User: The target is the DUF59 domain-containing protein from unclassified Mesorhizobium. The binder is an antibody Fv, with heavy chain HC and light chain LC, each numbered sequentially.
Target: MQESELRDLIARTLEGILDPCSMAAGAPAGLVSMGLVGPVDVTPALGSNKADVRVTLFVTEPGCMVSALFQITAKEKLEKIEEIASADVRVDHGHLWDPSQMTKEYRERLGKYRSCQTRHMQKANA
Starting binder: VH: EVQLLESGGGLEQPGGSLRLSCVVSGFTFRDAFMNWVRQAPGKGLEWVAIIYYDGSYKYHADSVKGRFTISRDDSKNTLFLQMNNLRAEDTAVYYCTTFMFLTRFELVVFWGQGTLVTVSS VL: DIVMTQSPLSLPVSPGEPASISCRSTQSLLYRGINFLDWYLQKPGQSPQLLIYLASIRASGVPDRFSGSGSGTYFTLKISRVEAEDFGVYYCVQTFENSSTFGQGTKLEIK

The two are predicted to dock like this:
């Protein structure tokens, strides 16, 4: 598998881990859509045709137990990929997340949902 | 086999300083979150500080913020707590503790035996 | 800060009887369908030991007479039949934030 194909598979795998903030907003999104995936480093594993992968993740709700569970979950899902020898997943708690870090596609979907939800909420309160 | 061994406790006067150490073996120290938790005599447990792997982030309880500093030396597998401007209410047994997920479904937690700090005039 | 409030603070019980301890938080501990609430037992003269994590999962080696339940802001630890080794002080702790906070403790003692 070429590196670009492996990077796409990594991104799809991480997108399968849904962000709870997006669930609360009623527009489910994975880690990639939420802008919660930082650097991804792919290097050949020594003595193998597989790769060693290092992933930095961000969180919107920092806490050591939360990040530890998130970290092991991502590690386990990535290490199920046959082409990956090891995944080293770290969480950067110092990253200041804001909505502009969401993907363009997700921001557009969220805008449609929030617009409908805002009108519904305003009508109910009136 | 995981071991956490605290040391550096003792008797000190108010306004004094102590440095606690916790030597760790049996897991990859540089990958671990490390904590200090204390217990005053006859009282409950109180979290004191946490340091993230490789020292990337440090957090302290409000009761010790500005006086205590958590740190780590990954080359010696050692966690530290620098305790400055000690007060009588800092008297406690100080535990070194950590946790790890072996899988997303299995958490293990390790505690040291504790080291006693007594602050009195 | 998230405040953890335990009830009761002292629980006299005879061996063989059930026991129930509650823990309430000032904020929800629910994140991604998971409650970040743990239970510890501290026996006299010992370091604390983990009993239950993530509200309901027994730690390795913990007997199945211990069970945890609850969600959000209210949690319960139950012992179906108290045994002699169960006496000590029980703590809940929120692990939602880095600034973890413990409940006051519940002393389980012989009636």
């Amino acid at each position: 598998m070429q590196e670009s194909e492996l990077r796409d598979l990594i991104a799809r795998t991480l997108e399968g881990i849904l962000d709870p903030c997006s669930m609360a907003a009623g527009a489910p999104a994975g880690l990639v859509s939420m802008g919660l995936v930082g650097p991804v480093d792919v290097t050949p594993a020594l003595g193998s045709n597989k790769a060693d992968v290092r992933v930095t993740l961000f969180v919107t709700e920092p806490g050591c137990m939360v990040s530890a569970l998130f970290q092991i979950t991502a590690k386990e899902k990535l290490e199920k990929i046959e082409e990956i020898a090891s995944a080293d997943v770290r969480v950067d708690h110092g990253h200041l997340w804001d909505p502009s870090q969401m993907t363009k596609e997700y921001r557009e979907r969220l805008g449609k949902y929030r617009s409908c939800q805002t009108r519904h909420m305003q009508k109910a309160n009136a | 086999e995981v071991q956490l061994l605290e040391s550096g406790g003792g008797l000190e006067q108010p306004g004094g300083s102590l440095r606690l150490s916790c030597v760790v073996s049996g897991f990859t120290f540089r990958d671990a979150f490390m904590n200090w938790v204390r217990q005053a005599p006859g009282k409950g447990l109180e979290w004191v500080a946490i340091i993230y792997y490789d020292g990337s982030y440090k957090y302290h309880a409000d009761s010790v913020k500005g006086r205590f500093t958590i740190s780590r030396d990954d080359s010696k597998n050692t966690l530290f707590l620098q305790m400055n401007n000690l007060r009588a209410e800092d008297t406690a047994v100080y535990y070194c503790t950590t946790f790890m997920f072996l899988t997303r479904f299995e958490l293990v937690v390790f505690w040291g035996q504790g080291t006693l700090v007594t602050v009195s005039s | 800060d998230i405040v953890m409030t335990q009830s009761p603070l002292s629980l006299p019980v005879s061996p063989g009887e059930p026991a129930s301890i509650s823990c309430r938080s000032t904020q929800s501990l629910l994140y991604r369908g998971i409650n970040f609430l743990d239970w510890y037992l501290q026996k006299p003269g010992q370091s604390p030991q983990l009993l239950i994590y993530l509200a309901s999962i027994r730690a390795s080696g913990v007997p199945d007479r211990f069970s945890g339940s609850g969600s959000g802001t209210y949690f319960t630890l139950k012992i179906s039949r108290v045994e002699a080794e169960d006496f000590g002080v029980y703590y809940c702790v929120q692990t939602f934030e880095n600034s973890s906070t413990f409940g006051q403790g519940t002393k389980l003692e012989i009636k």

Model: Everything here, structures and outcomes alike, is computed by a model that scores the interface; none of it is measured.

User: Take the starting design as the template. The first mutant is HC T103S + HC R104P + LC N98Y, two substitutions in CDR-H3 and one in CDR-L3. What did the old residues touch, and what happens?

Model: The model places the starting design too uncertainly to assign contacts to T103, R104 or N98. This mutant is expected to be a weaker binder, so the template stays. The new residues have no reliable contacts either. Proline stiffens a loop, which may hurt CDR-H3, but the three substitutions can't be separated.

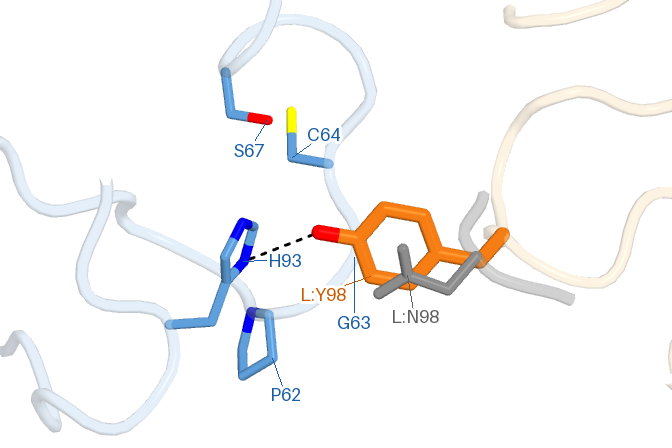
LC N98Y, with the old side chain in gray, the new one in orange and target residues P62, G63, C64, S67 and H93 in blue. In every panel, a dashed line is a polar contact in that particular model; the discussion ignores those that don't recur across predictions.

User: What about HC Y53E + LC N98Y, pairing the same CDR-L3 substitution with one in CDR-H2?

Model: Y53 and N98 start without dependable contacts. By the model, this mutant is about as likely to bind as the template, which is kept. E53 now hydrogen-bonds to the target's H93, and Y98 packs against its P62. Both contacts are chemically reasonable, yet together they bring no predicted gain.

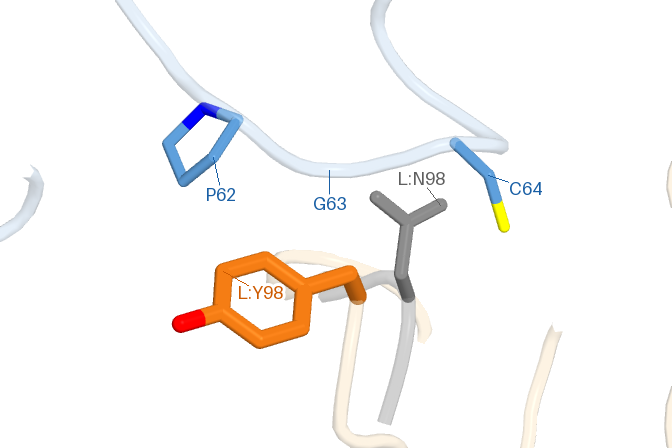
LC N98Y beside target residues P62, G63 and C64.

User: Next is HC R104H + LC D38N, one substitution in CDR-H3 and one in CDR-L1.

Model: Neither R104 nor D38 has a trustworthy contact in the template. The mutant is less likely to bind, by the model, and is dropped. H104 and N38 can't be placed with confidence, so the contacts don't explain the result. Both substitutions do change charge: histidine is less firmly positive than arginine, and asparagine is neutral where aspartate is negative.

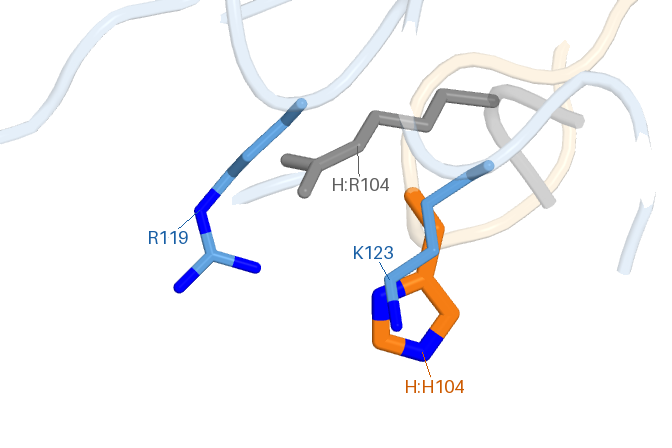
HC R104H, with target residues R119 and K123.

User: And HC R30A + HC F101W + HC T103R? The first is in CDR-H1, the others in CDR-H3.

Model: Again, the old residues have no firmly modelled contacts. This mutant is predicted to bind more weakly, and the template doesn't change. No contact can be assigned to A30, W101 or R103, so the cause stays open. Tryptophan is bulkier than phenylalanine, and the charge at 103 is new; either might disturb the loop.

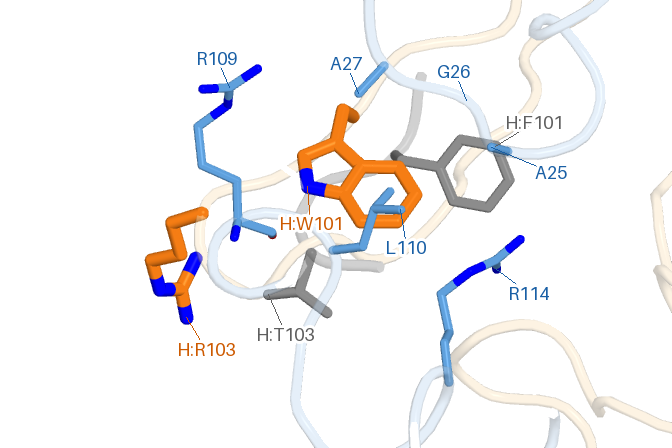
HC F101W and HC T103R, with target residues A25, G26, A27, R109, L110 and R114.

User: Now HC F33L + HC Y53S + HC F99I, one substitution in each heavy-chain CDR.

Model: The template's pose is still too unsure to say what F33, Y53 and F99 touch. The mutant is expected to be a weaker binder and isn't carried forward. Its own pose is equally unclear. All three substitutions remove an aromatic ring, so lost aromatic surface is a plausible reason, though no single position can be blamed.

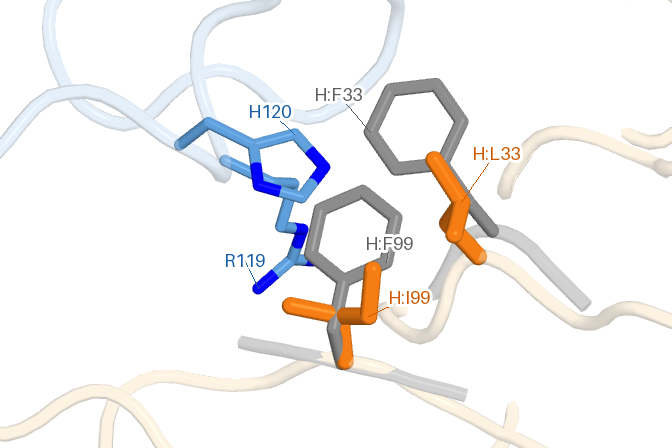
HC F33L and HC F99I, with target residues R119 and H120.

User: What does HC F33Y + LC F96L do, in CDR-H1 and CDR-L3?

Model: F33 and F96 come without reliable contacts. This mutant is more likely to bind, by the model, and becomes the new template. Y33 packs against the target's C64 and hydrogen-bonds to its H93, while L96 only grazes G63 and V66. Tyrosine keeps the ring and adds a hydroxyl, which probably helps, but the gain belongs to the pair.

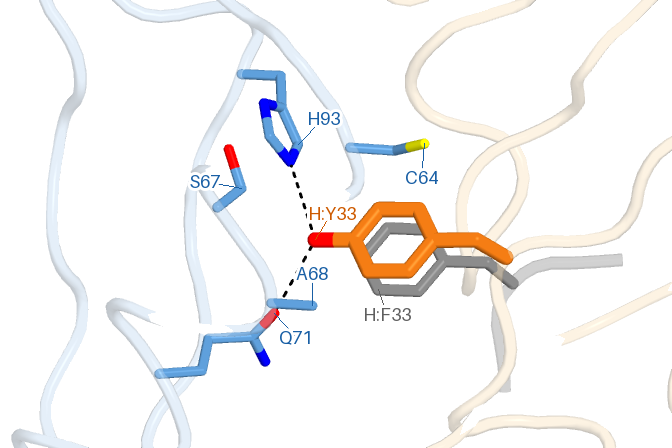
HC F33Y beside target residues C64, S67, A68, Q71 and H93.

User: With that template, try HC F101L + HC L102Q + HC T103R, three neighbours in CDR-H3.

Model: Here the old contacts can be read. F101 packs against M65, A68, L69 and I72 on a target helix, while L102 and T103 lightly touch I72 and E76. The mutant is predicted to be a much weaker binder, and the template stands. None of the new residues has a confident contact. Leucine offers less surface than phenylalanine, and glutamine is more polar than leucine, so a greasy patch is probably served less well.

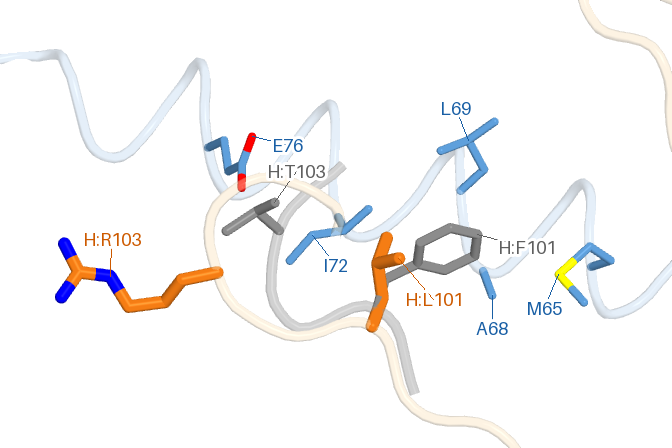
HC F101L and HC T103R, with target residues M65, A68, L69, I72 and E76.

User: How about HC F99L + HC R104Q, also in CDR-H3?

Model: F99 packs against the target's C64, M65 and A68. R104 forms a salt bridge with E76, also bonds to it through its own backbone, and lies near the like-charged K77 and K80. By the model, this mutant is far less likely to bind, so it is set aside. L99 and Q104 have no dependable contacts. Losing the ring at 99 may cost packing, but the two effects aren't separated.

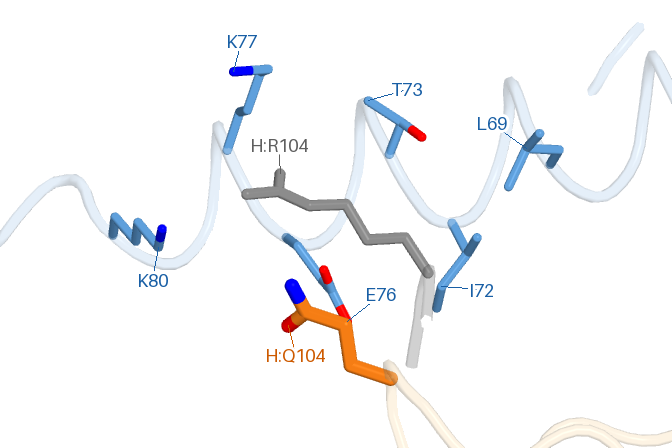
HC R104Q, with target residues L69, I72, T73, E76, K77 and K80.

User: Then a single substitution, LC Y31K in CDR-L1.

Model: Y31 packs against the target's V66. The mutant is expected to be a stronger binder, and K31 enters the template. The lysine gives up that packing for a salt bridge with E61. Attraction between opposite charges is the likely reason, and here no other substitution shares the credit.

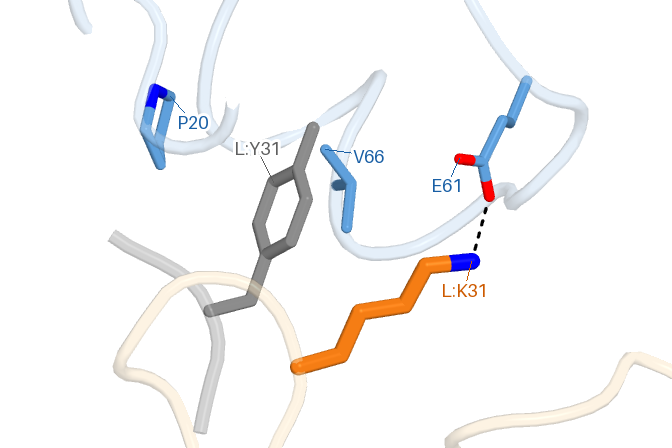
LC Y31K beside target residues P20, E61 and V66.

User: Another single one: HC L102F in CDR-H3.

Model: L102 makes only slight contact with the target's I72 and E76. Even so, the mutant is predicted to bind far more weakly, and L102 is kept. F102 has no confident placement. Such light contacts don't account for so large a drop; the bulkier ring may upset the loop.

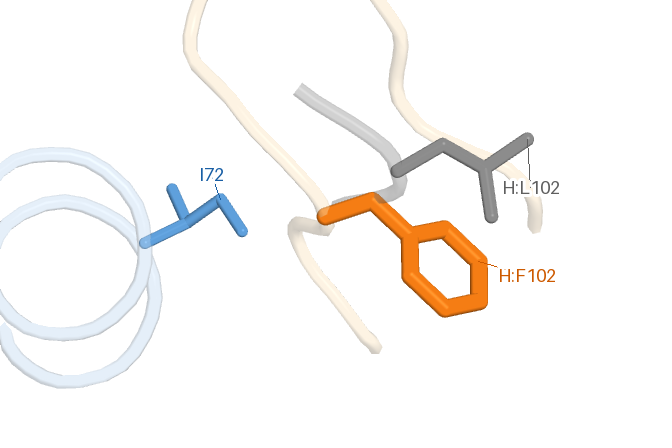
HC L102F, with target residue I72.

User: What about HC R104A + LC R32F, in CDR-H3 and CDR-L1?

Model: R104 has its salt bridge and backbone hydrogen bond to E76, with K77 nearby. R32 packs against the target's P20 and C21 and hydrogen-bonds to T60. The mutant comes out level with the template in predicted binding, and the template remains. A104 loses the salt bridge but keeps the backbone bond; F32 packs against P20, V66 and F70. Greasy contact may be offsetting lost polar contact, though the pair can't show that directly.

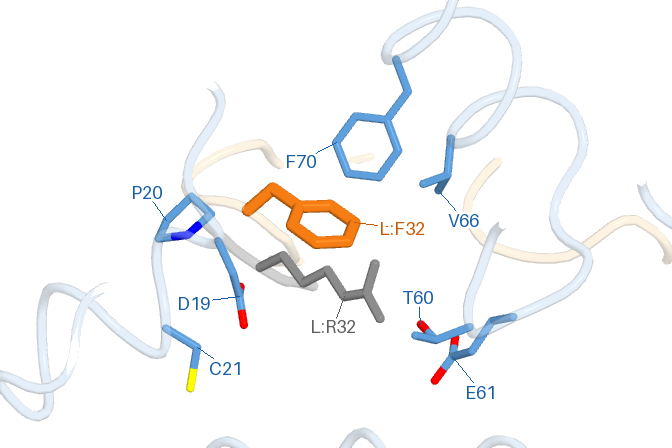
LC R32F beside target residues D19, P20, C21, T60, E61, V66 and F70.

User: Now LC K31Y + LC R32F, adjacent in CDR-L1.

Model: K31 holds the salt bridge with E61, and R32 has the contacts just described. This mutant is a stronger binder, by the model, and both substitutions join the template. Y31 hydrogen-bonds to T60 and packs against E61, V66 and F70. F32 packs against L18, L31, M34, L36 and F70. Two aromatic rings suit this largely greasy area, which probably outweighs the lost charge pair. Tyrosine lost to lysine when R32 was its neighbour, so the best residue at 31 seems to depend on 32.

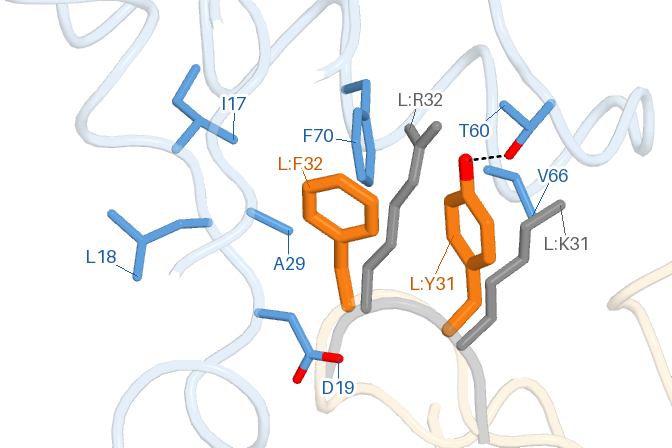
LC K31Y and LC R32F, with target residues I17, L18, D19, A29, T60, V66 and F70.

User: Next, HC T103S + HC R104A + LC E97G, in CDR-H3 and CDR-L3.

Model: T103 brushes I72 and E76. R104 packs against T73 and E76, with the same salt bridge and backbone bond to E76, and K77 and K80 close by. E97 sits near the target's E61, also negative. The mutant is expected to bind more strongly and becomes the template. S103 keeps the light touches, A104 keeps the backbone bond and packs against T73, and G97 lightly meets P62 and G63. Relief of like-charge repulsion, at 97 and perhaps at 104, is a fair guess, but the three share the credit.

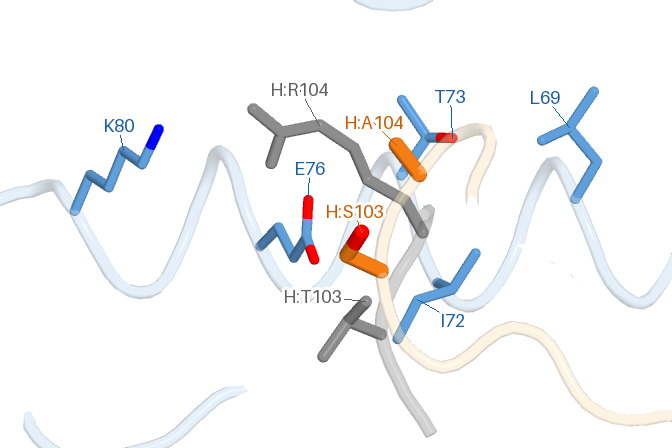
HC T103S and HC R104A beside target residues L69, I72, T73, E76 and K80.

User: And HC L107Y, alone, in CDR-H3?

Model: L107 packs against the target's M65. The mutant is far less likely to bind, by the model, and L107 stays. Y107 still packs against M65, but elsewhere HC Y33 loses its hydrogen bond to Q71, and HC Y52 loses its contacts with S67. The larger, more polar side chain may shift the neighbouring loops.

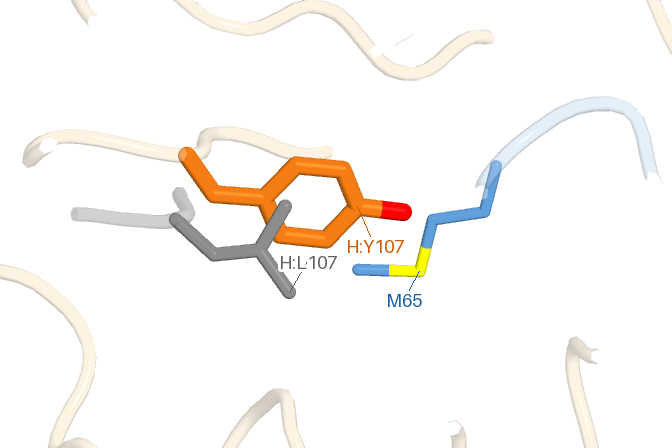
HC L107Y beside target residue M65.

User: So which design is best overall, and what does this target want from a binder?

Model: The best is the template carrying HC F33Y, T103S and R104A with LC R32F, F96L and E97G. It is predicted to bind much more strongly than the start, through an interface modelled with moderate confidence.
Final binder: VH: EVQLLESGGGLEQPGGSLRLSCVVSGFTFRDAYMNWVRQAPGKGLEWVAIIYYDGSYKYHADSVKGRFTISRDDSKNTLFLQMNNLRAEDTAVYYCTTFMFLSAFELVVFWGQGTLVTVSS VL: DIVMTQSPLSLPVSPGEPASISCRSTQSLLYFGINFLDWYLQKPGQSPQLLIYLASIRASGVPDRFSGSGSGTYFTLKISRVEAEDFGVYYCVQTLGNSSTFGQGTKLEIK

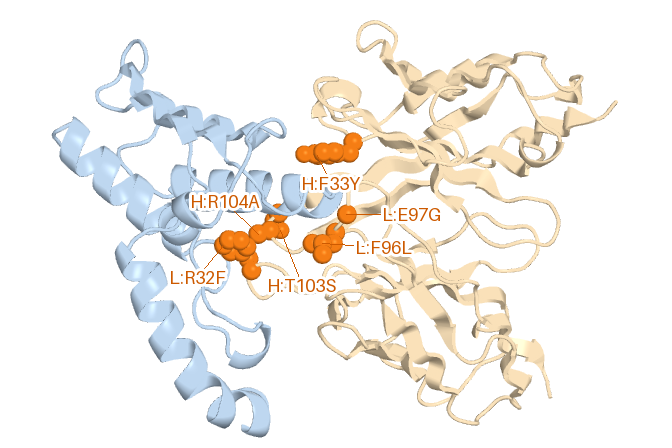
The whole final complex, target in pale blue and binder in pale orange, with side chains that differ from the start as orange spheres.

User: What should I take from it?

Model: The predictions favor a greasy, aromatic centre with selective polar contacts around it. In HC, F99 and F101 cover C64, M65, A68, L69 and I72 of the target; smaller replacements, or tryptophan at 101, appear only in weaker mutants, always alongside other changes. L102 and L107 are best left as leucine, since an aromatic at either, tested alone, costs a lot. Position 33 favors tyrosine, which packs and hydrogen-bonds to Q71, and Y52 bonds to S67 and the backbone of P62, though Y52 itself is never varied.

At HC 104, small alanine serves well, because the backbone bond to E76 survives without arginine's charge; proline, histidine and glutamine come only in weaker mutants. Arginine at 103 is also best avoided, with the same doubt about shared changes.

In LC, F32 fills a pocket lined by L18, L31, M34, L36 and F70, with Y31 beside it. Lysine at 31 helps only while arginine is at 32. Near E61, avoid negative charge: glycine at 97 is the safer choice, though it was tested only in company.